# Mutating a nanobody against a Vulcanisaeta SAM-dependent methyltransferase

Target, the methyltransferase sequence (possibly a single domain): MIRVGKELSNEVPKLYVIGLGPGDPGLITVMGAEVLRKVKLVFIPYSTSSNRSLAYTIVSKYIGPDTQVVFLGFPMVKEPSKEVLMGGNARAICDGLRRYGSAAFVVLGDSSLYSTFYRIKPFIDCDYEP

Starting nanobody, numbered sequentially along its chain: QVQLVESGGGSVQAGGSLRLSCAASGSSLSRYGMGWYRQAPGKQRELVAAISSDGRTHYADFVKGRFTISRDNAKNTVYLQMNSLKPEDTAVYYCKAMDETGRGGVIVQQYWGQGTQVTVSS

Backbone model:
Amino acid sequence: MIRVGKELSNEVPKLYVIGLGPGDPGLITVMGAEVLRKVKLVFIPYSTSSNRSLAYTIVSKYIGPDTQVVFLGFPMVKEPSKEVLMGGNARAICDGLRRYGSAAFVVLGDSSLYSTFYRIKPFIDCDYEP
Amino acid sequence: QVQLVESGGGSVQAGGSLRLSCAASGSSLSRYGMGWYRQAPGKQRELVAAISSDGRTHYADFVKGRFTISRDNAKNTVYLQMNSLKPEDTAVYYCKAMDETGRGGVIVQQYWGQGTQVTVSS
């Protein structure tokens, strides 16, 4: 069991996967916005500096002032070292869940929500609830 | 490390204007996303406006076109032009910098200024 700082009774950390919509801050779901207001850690996968900046712009509307952010590199093209990068990203996710108890993993776009998270899911080897 | 100093706050009558400045030292702002936040007594600090390192802007809904965030990387400064001020805009205004070029996989460094008071009287 990976112990997070506020866990006293084997509580499993939660990782929320949240779609940000097609890039308009007003198109996020009510549930997604509520989660972003509550979590203390947000993971932002990115493939370019532009989509990193856009994703953060949307997220910043909803997160609290003390919420921490971690960017995760997710290259769009085939990479010989992609397995190493996903391993590093997965460790960052697990370390964050351990430290903060819950976190959001955000995804830009309507159609890429599950495919982006699906790319990293096999590398996440810590316990968490979706 | 980045140090941020806000200025330009003060007292103004409702309907008036103020221009806040956030001067940075210790590093170039060109790699940072910047934001203005405010905190009224008894309330949580809330986002007012943000501008990314590449100039993309975002505003809280309550701004309703009254405020404009801008950056001047040559002067290492971010501004908030505040027009049509209302008594409910009374708050301490804080500048925040977020490193957009930081290494992935680690917590992004964020820096806060000390705040500047804005008071809008009716």

Every structure and binding outcome here was computed, and nothing was measured.

## Round 1

Together, p.Gly105Trp and p.Val106Met were predicted to destabilize the complex severely, so the starting design remained the running best. In the binder's CDR3, Gly105 had formed a backbone-to-backbone hydrogen bond with target strand residue Phe71, while Val106 only grazed that strand. The variant had no reliable pose. Tryptophan may have been too bulky for such a close approach, although the two mutations were not separated.

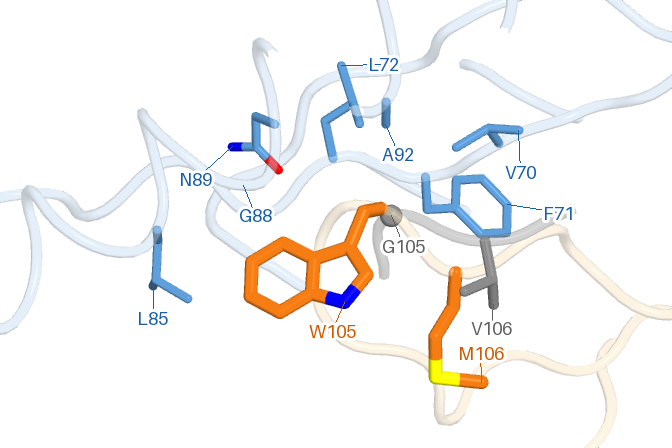
The sites of p.Gly105Trp and p.Val106Met near target Val70, Phe71 and Leu72, with old side chains gray, new ones orange and target residues blue. Dashes in these pictures mark polar contacts in a single prediction; the text follows the consensus of the predictions, so the two can differ.

## Round 2

The pair p.Ser52Glu and p.Ile107Ala was far inferior by the score and was dropped. Binder Ser52, in CDR2, had hydrogen-bonded to target Ser53, and binder Ile107, in CDR3, had rested against target Gln68, Val70 and Tyr100. No dependable pose emerged. Either the longer, charged glutamate or the loss of hydrophobic surface with alanine could have been responsible.

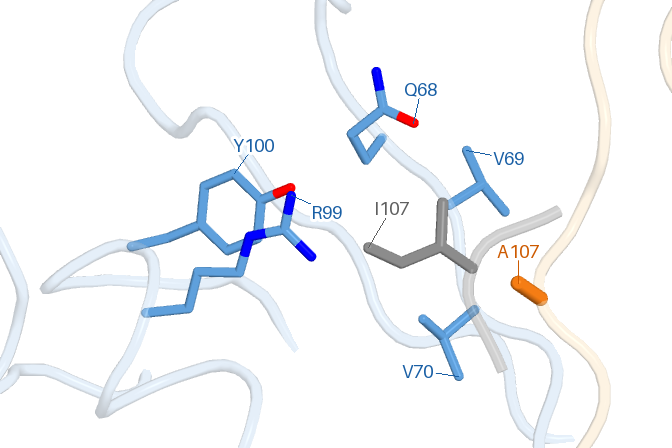
The p.Ile107Ala variant laid onto the earlier pose, near target Gln68, Val70 and Tyr100.

## Round 3

Combining p.Gly104Ser with p.Val106Gln was predicted to stabilize the complex, and the variant became the running best. Binder Gly104 had only brushed target Phe71. Serine lay against target Leu72 and hydrogen-bonded to Asn89 and the Gly73 backbone, while binder Gln106 stayed as peripheral as valine. In CDR2, Arg56 also gained hydrogen bonds to target Ser50. The small hydroxyl group at 104 seemed the likelier contributor, though it was not tested alone.

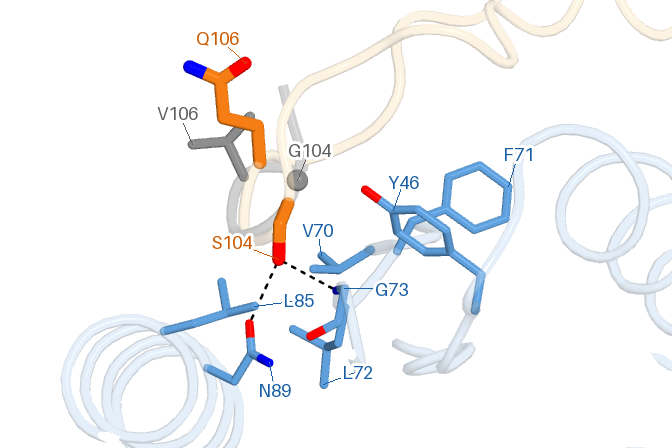
The mutations p.Gly104Ser and p.Val106Gln, with target Phe71, Leu72, Gly73 and Asn89.

## Round 4

With p.Met98Phe and p.Ser104Gly, the design was inferior by the score, and neither was kept. In CDR3, Met98 had contacted target Tyr56 and Val69; phenylalanine met Ser53, Tyr56 and Phe71 instead. Restoring glycine at binder position 104 removed the hydrogen bonds to target Gly73 and Asn89. The result fitted a useful role for serine, but the rigid ring at 98 may also have carried a cost.

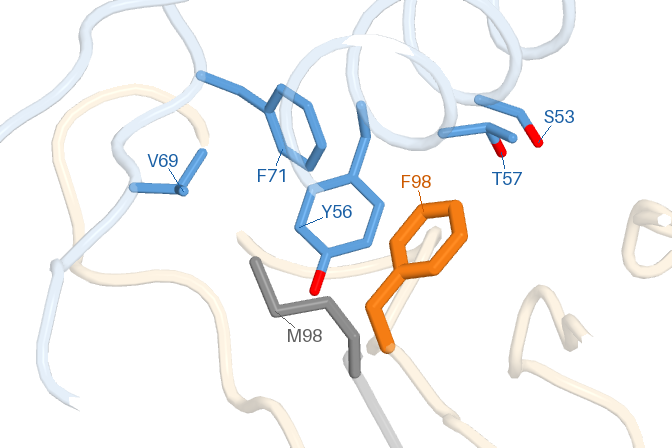
The site of p.Met98Phe among target Ser53, Tyr56, Val69 and Phe71.

## Round 5

On its own, p.Arg56Tyr left predicted stability about unchanged, and the running best stood. Binder Arg56 had hydrogen-bonded to the side chain and backbone of target Ser50 and leaned on Leu54. Tyrosine kept only the Leu54 contact, which suggested that those hydrogen bonds added little, perhaps because water could satisfy the same groups.

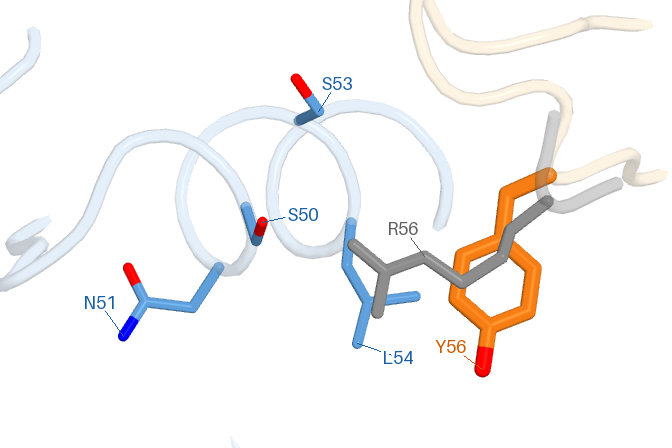
The mutation p.Arg56Tyr beside target Ser50 and Leu54.

## Round 6

A large predicted destabilization followed p.Asp99Trp, p.Gly102Trp and p.Ser104Val, and all were discarded. Binder Asp99 had hardly reached target Phe71, the Gly102 backbone had hydrogen-bonded to target Arg52, and Ser104 had bonded to target Gly73 and Asn89. The variant could not be placed with confidence. Two large rings and a lost hydroxyl in one loop offered several possible causes.

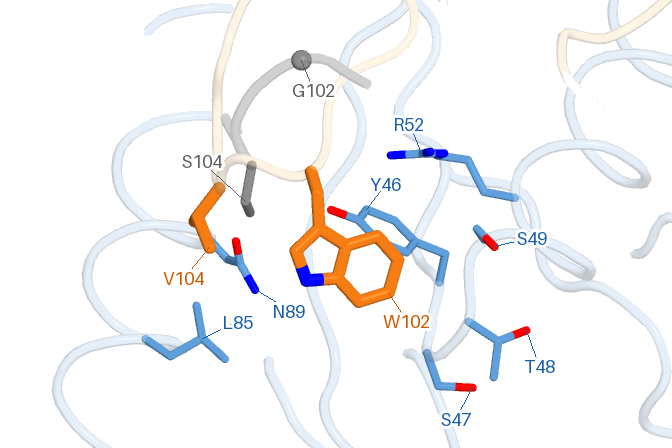
The sites of p.Ser104Val and p.Gly102Trp, with target Tyr46, Arg52 and Asn89.

## Round 7

The single mutation p.Gly105Val was far inferior by the score and was rejected. Binder Gly105 had paired its backbone with target Phe71, and valine left no trustworthy pose. This time the effect belonged to one position. As tryptophan had also failed here, the site probably needed glycine's lack of a side chain or its unusual backbone freedom.

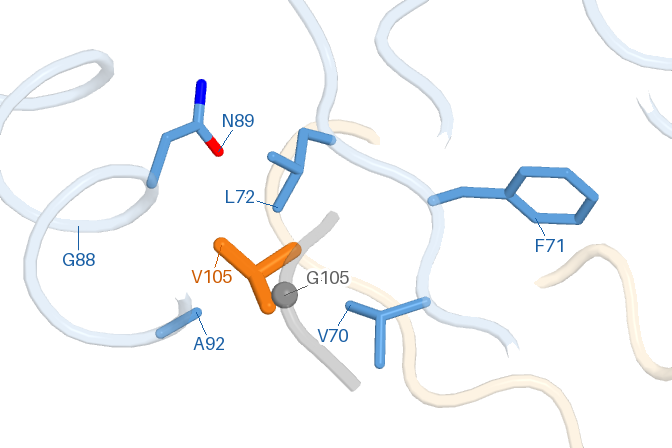
The site of p.Gly105Val near target Phe71, Leu72, Asn89 and Ala92.

## Round 8

The set p.Ser52Lys, p.Asp54Thr and p.Ile107Val was predicted to destabilize the complex greatly and was not retained. In CDR2, Lys52 barely reached target Ser53, against which serine had sat, and Thr54 lost aspartate's faint contacts. Binder Val107 kept target Gln68 but lost Val70. Shortening isoleucine may have cost hydrophobic packing, but position 52 had changed too, as in round 2.

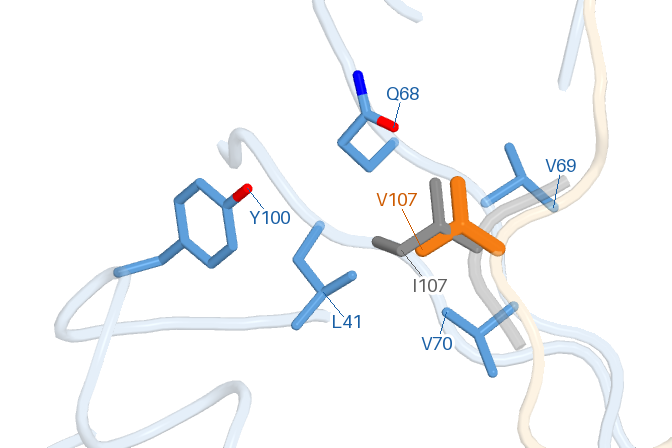
The mutation p.Ile107Val near target Gln68, Val70 and Tyr100.

## Round 9

By the score, p.Arg56Leu was about level with the running best, which stayed in place. Like tyrosine, leucine gave up the hydrogen bonds to target Ser50 and held on to target Leu54. Binder position 56 therefore appeared to need no positive charge, with nonpolar contact on this helix being enough.

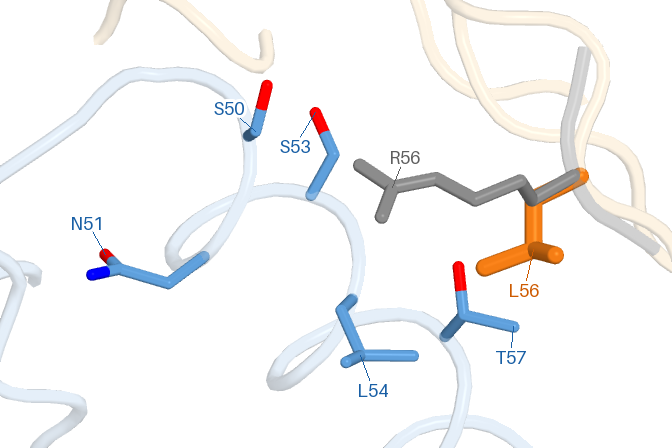
The mutation p.Arg56Leu beside target Ser50, Leu54 and Thr57.

## Round 10

Introducing p.Ile51Leu, p.Ser52Asn and p.Ser104Tyr gave a design far inferior by the score, which was set aside. Binder Leu51 lost a marginal contact with target Thr57, while Asn52 still touched target Ser53. Binder Tyr104 traded target Leu72 and Gly73 for packing and hydrogen bonds along the helix bearing Leu85 and Asn89. Meanwhile, binder Arg56 lost target Leu54, and binder Met98 lost target Val69. The new contacts may have come at the expense of the wider fit.

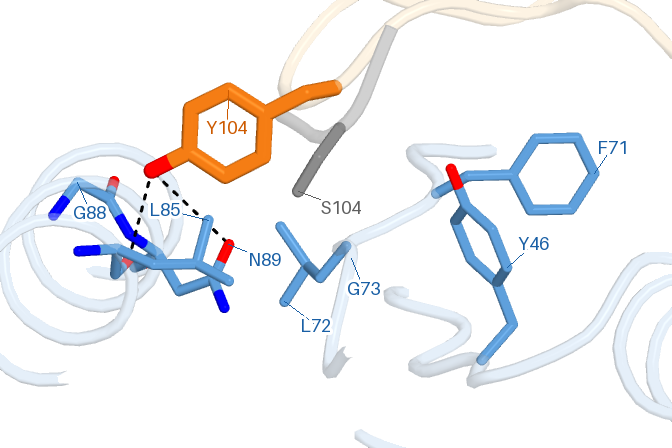
The mutation p.Ser104Tyr with target Gly73, Leu85, Gly88 and Asn89.

## Round 11

The mutations p.Arg56Thr, p.Tyr59Gln and p.Gly102Trp were predicted to destabilize the complex sharply, leaving the running best unchanged. Neither binder Thr56 nor Gln59 held a steady contact. Binder Trp102 lay against target Tyr46, Arg52 and Phe71 but lacked glycine's backbone hydrogen bond to Arg52. The salt bridge from framework Asp61 to target Lys61 also disappeared. Accommodating the large ring may have shifted the binder, though no single cause was isolated.

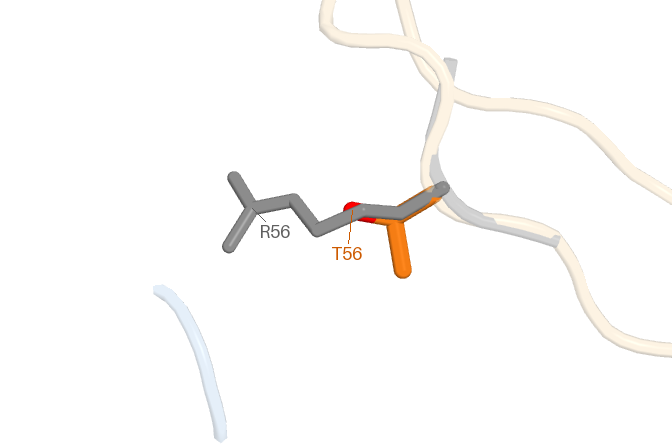
The site of p.Arg56Thr, with the old binder laid onto the new pose and no target residue close enough to be drawn.

## Round 12

Alone, p.His58Thr was superior by the score and was carried into the running best. In the preceding design, this CDR2 histidine had packed against target Thr57; threonine contacted both Thr57 and Lys61. Binder Arg56 also reached target Thr57, while losing its bond to the Ser50 backbone. The compact, branched side chain probably fitted the helix face better than a ring.

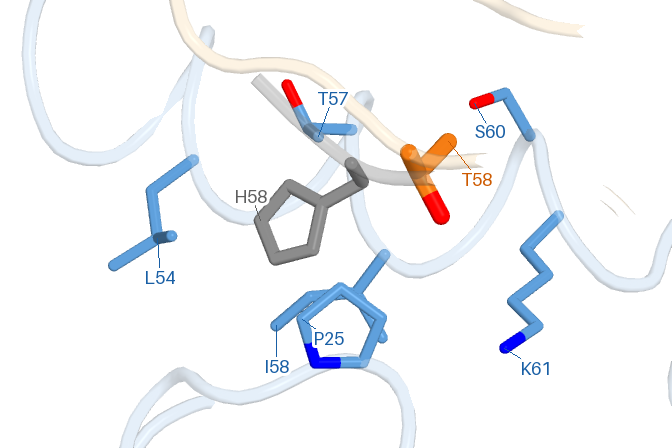
The mutation p.His58Thr beside target Thr57 and Lys61.

## Round 13

Predicted stability hardly moved with p.Asp99Leu and p.Thr101Ser, and the pair was not adopted. Before and after, these CDR3 positions only skimmed target Phe71 and Arg52, respectively, which may explain their tolerance. Binder Gly102 lost its backbone hydrogen bond to target Arg52 without evident penalty, so that bond seemed dispensable.

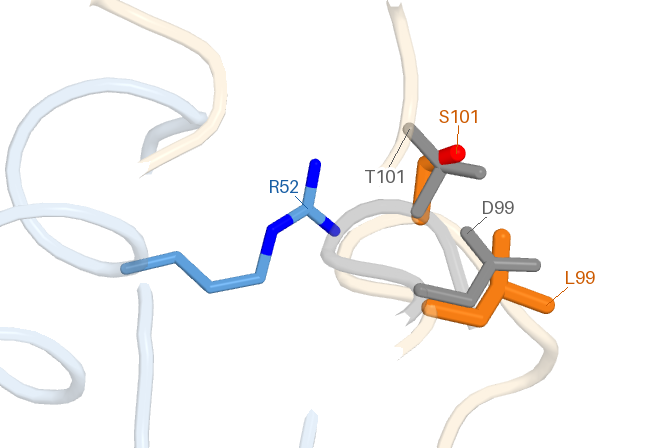
The mutations p.Asp99Leu and p.Thr101Ser, with target Arg52.

## Round 14

The combination of p.Ser53Asn, p.Thr58Asp and p.Ser104Ile was predicted to destabilize the complex substantially and was discarded. Binder Asn53 gained a hydrogen bond to target Ser53, and binder Asp58 formed a salt bridge with target Lys61. Binder Ile104 packed against target Tyr46, Leu72 and Gly73 but could not replace serine's hydrogen bonds. The new polar contacts may have been too small a gain to offset that loss, or aspartate may itself have suited the helix poorly.

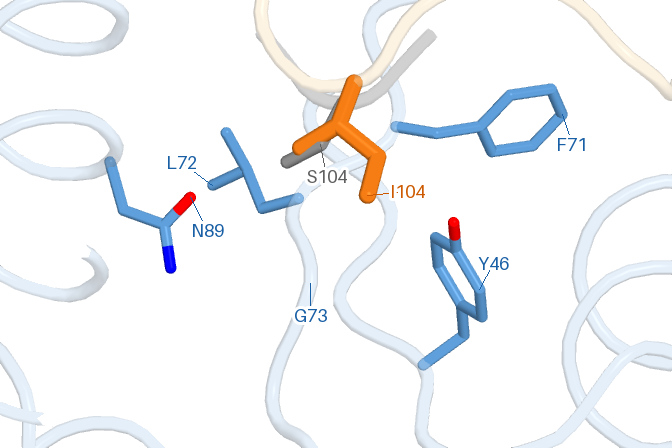
The mutation p.Ser104Ile among target Tyr46, Leu72, Gly73 and Asn89.

## Round 15

A variant carrying p.Ser52Ile, p.Arg56Lys and p.Tyr59Asp was inferior by the score and went no further. Binder Ile52 made closer contact with target Ser53, and Asp59 remained peripheral, but Lys56 kept none of arginine's contacts with target Ser50, Leu54 and Thr57. Framework Tyr37 and Leu47 also lost target Pro65 and Lys61, respectively. Reduced packing across the interface may have mattered more than any one hydrogen bond.

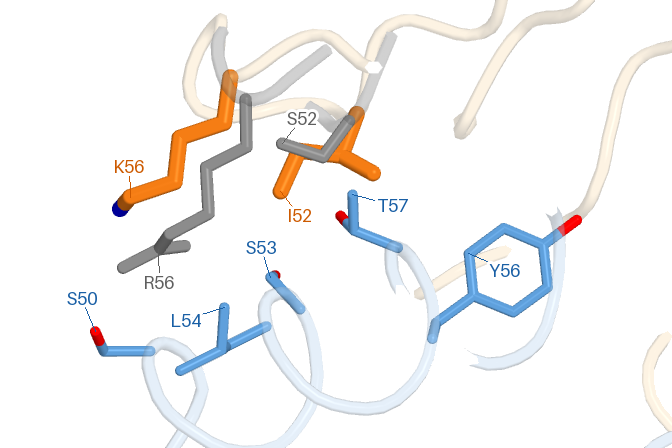
The mutations p.Arg56Lys and p.Ser52Ile near target Ser50, Ser53, Leu54 and Thr57.

## Round 16

The mutation p.Asp54Glu was predicted to be roughly neutral and was not kept. Binder Asp54 had scarcely met the target, whereas the longer glutamate reached target Ser50 and hydrogen-bonded to it. Binder Arg56 lost its own bond to that serine, so one partner apparently just replaced another.

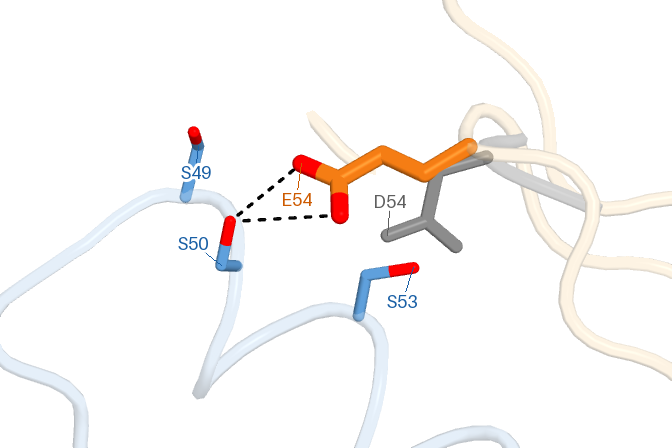
The mutation p.Asp54Glu near target Ser49, Ser50 and Ser53.

## Round 17

Together, p.Met98Leu, p.Thr101Ser and p.Val108Ala were predicted to stabilize the complex, giving a new running best. Binder Leu98 kept methionine's contacts with target Tyr56, Val69 and Phe71. Binder Ala108 preserved valine's backbone pairing with target Val69 and its packing on Val69 and Phe71. Ser101 stayed marginal, and binder Glu100 gained contact with target Tyr56. These similar contacts did not clearly explain the gain; leucine and alanine may simply have shared the hydrophobic patch more comfortably.

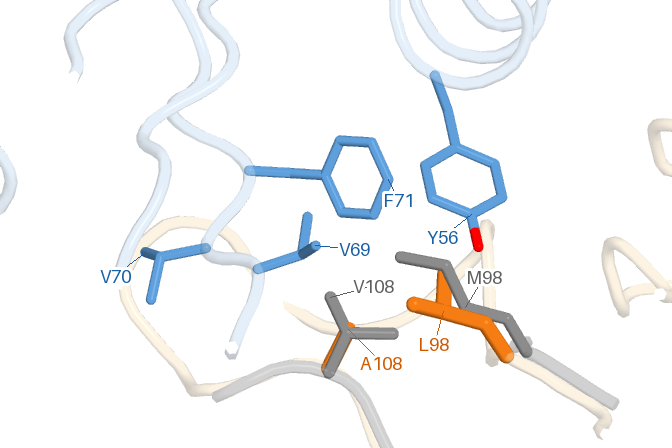
The mutations p.Val108Ala and p.Met98Leu against target Tyr56, Val69 and Phe71.

## Round 18

With p.Tyr59Gln, p.Gly102Ser and p.Arg103Lys, the design was neither clearly superior nor inferior by the score, and the running best was retained. Binder positions 59 and 103 still only grazed target Lys61 and Phe71, respectively. Binder Ser102 kept the backbone hydrogen bond to target Arg52, suggesting room for a small side chain there.

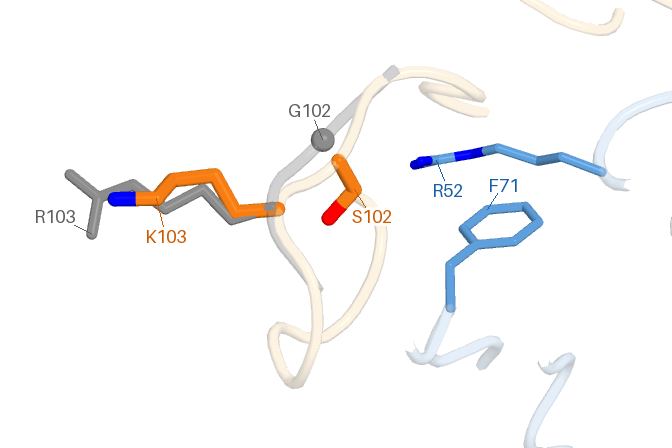
The mutations p.Gly102Ser and p.Arg103Lys, with target Arg52 and Phe71.

## The final design

The best design overall came from round 17 and carried p.His58Thr, p.Met98Leu, p.Thr101Ser, p.Gly104Ser, p.Val106Gln and p.Val108Ala. It was far superior to the start by the score, and its interface was predicted with confidence.

Final sequence: QVQLVESGGGSVQAGGSLRLSCAASGSSLSRYGMGWYRQAPGKQRELVAAISSDGRTTYADFVKGRFTISRDNAKNTVYLQMNSLKPEDTAVYYCKALDESGRSGQIAQQYWGQGTQVTVSS

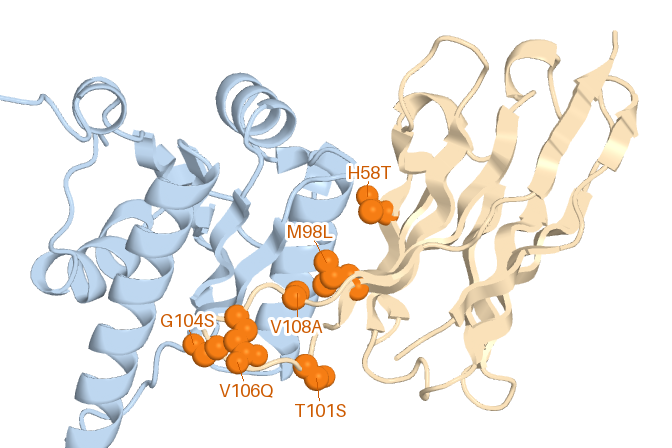
The whole final complex, with the target pale blue, the binder pale orange and side chains that differ from the start as orange spheres.

## What the predictions favored

The predictions favored a CDR3 lying closely along the target strand, with backbone hydrogen bonds from binder Gly105 to target Phe71 and from binder Ala108 to target Val69. Glycine at 105 was the clearest requirement. A small polar serine at binder position 104 reached target Gly73 and Asn89. Aliphatic side chains supplied the packing: binder Leu98 and Ala108 on the patch formed by target Tyr56, Val69 and Phe71, and binder Ile107 on target Gln68 and Val70.

On the target helix, the predictions favored a compact threonine at binder position 58, against Thr57 and Lys61. At binder position 56, arginine, tyrosine and leucine all reached target Leu54 and fared alike. The framework completed the interface, with Asp61 and Leu47 meeting target Lys61, and Tyr37, Arg45 and Trp112 meeting target Pro65.

The main change to avoid was adding a side chain at binder position 105. Tryptophan at 102, larger residues at 104, smaller ones at 107 and replacements of Ser52 appeared only in poorer designs, though always alongside other mutations. Extra hydrogen bonds or salt bridges did not by themselves signal better predicted binding.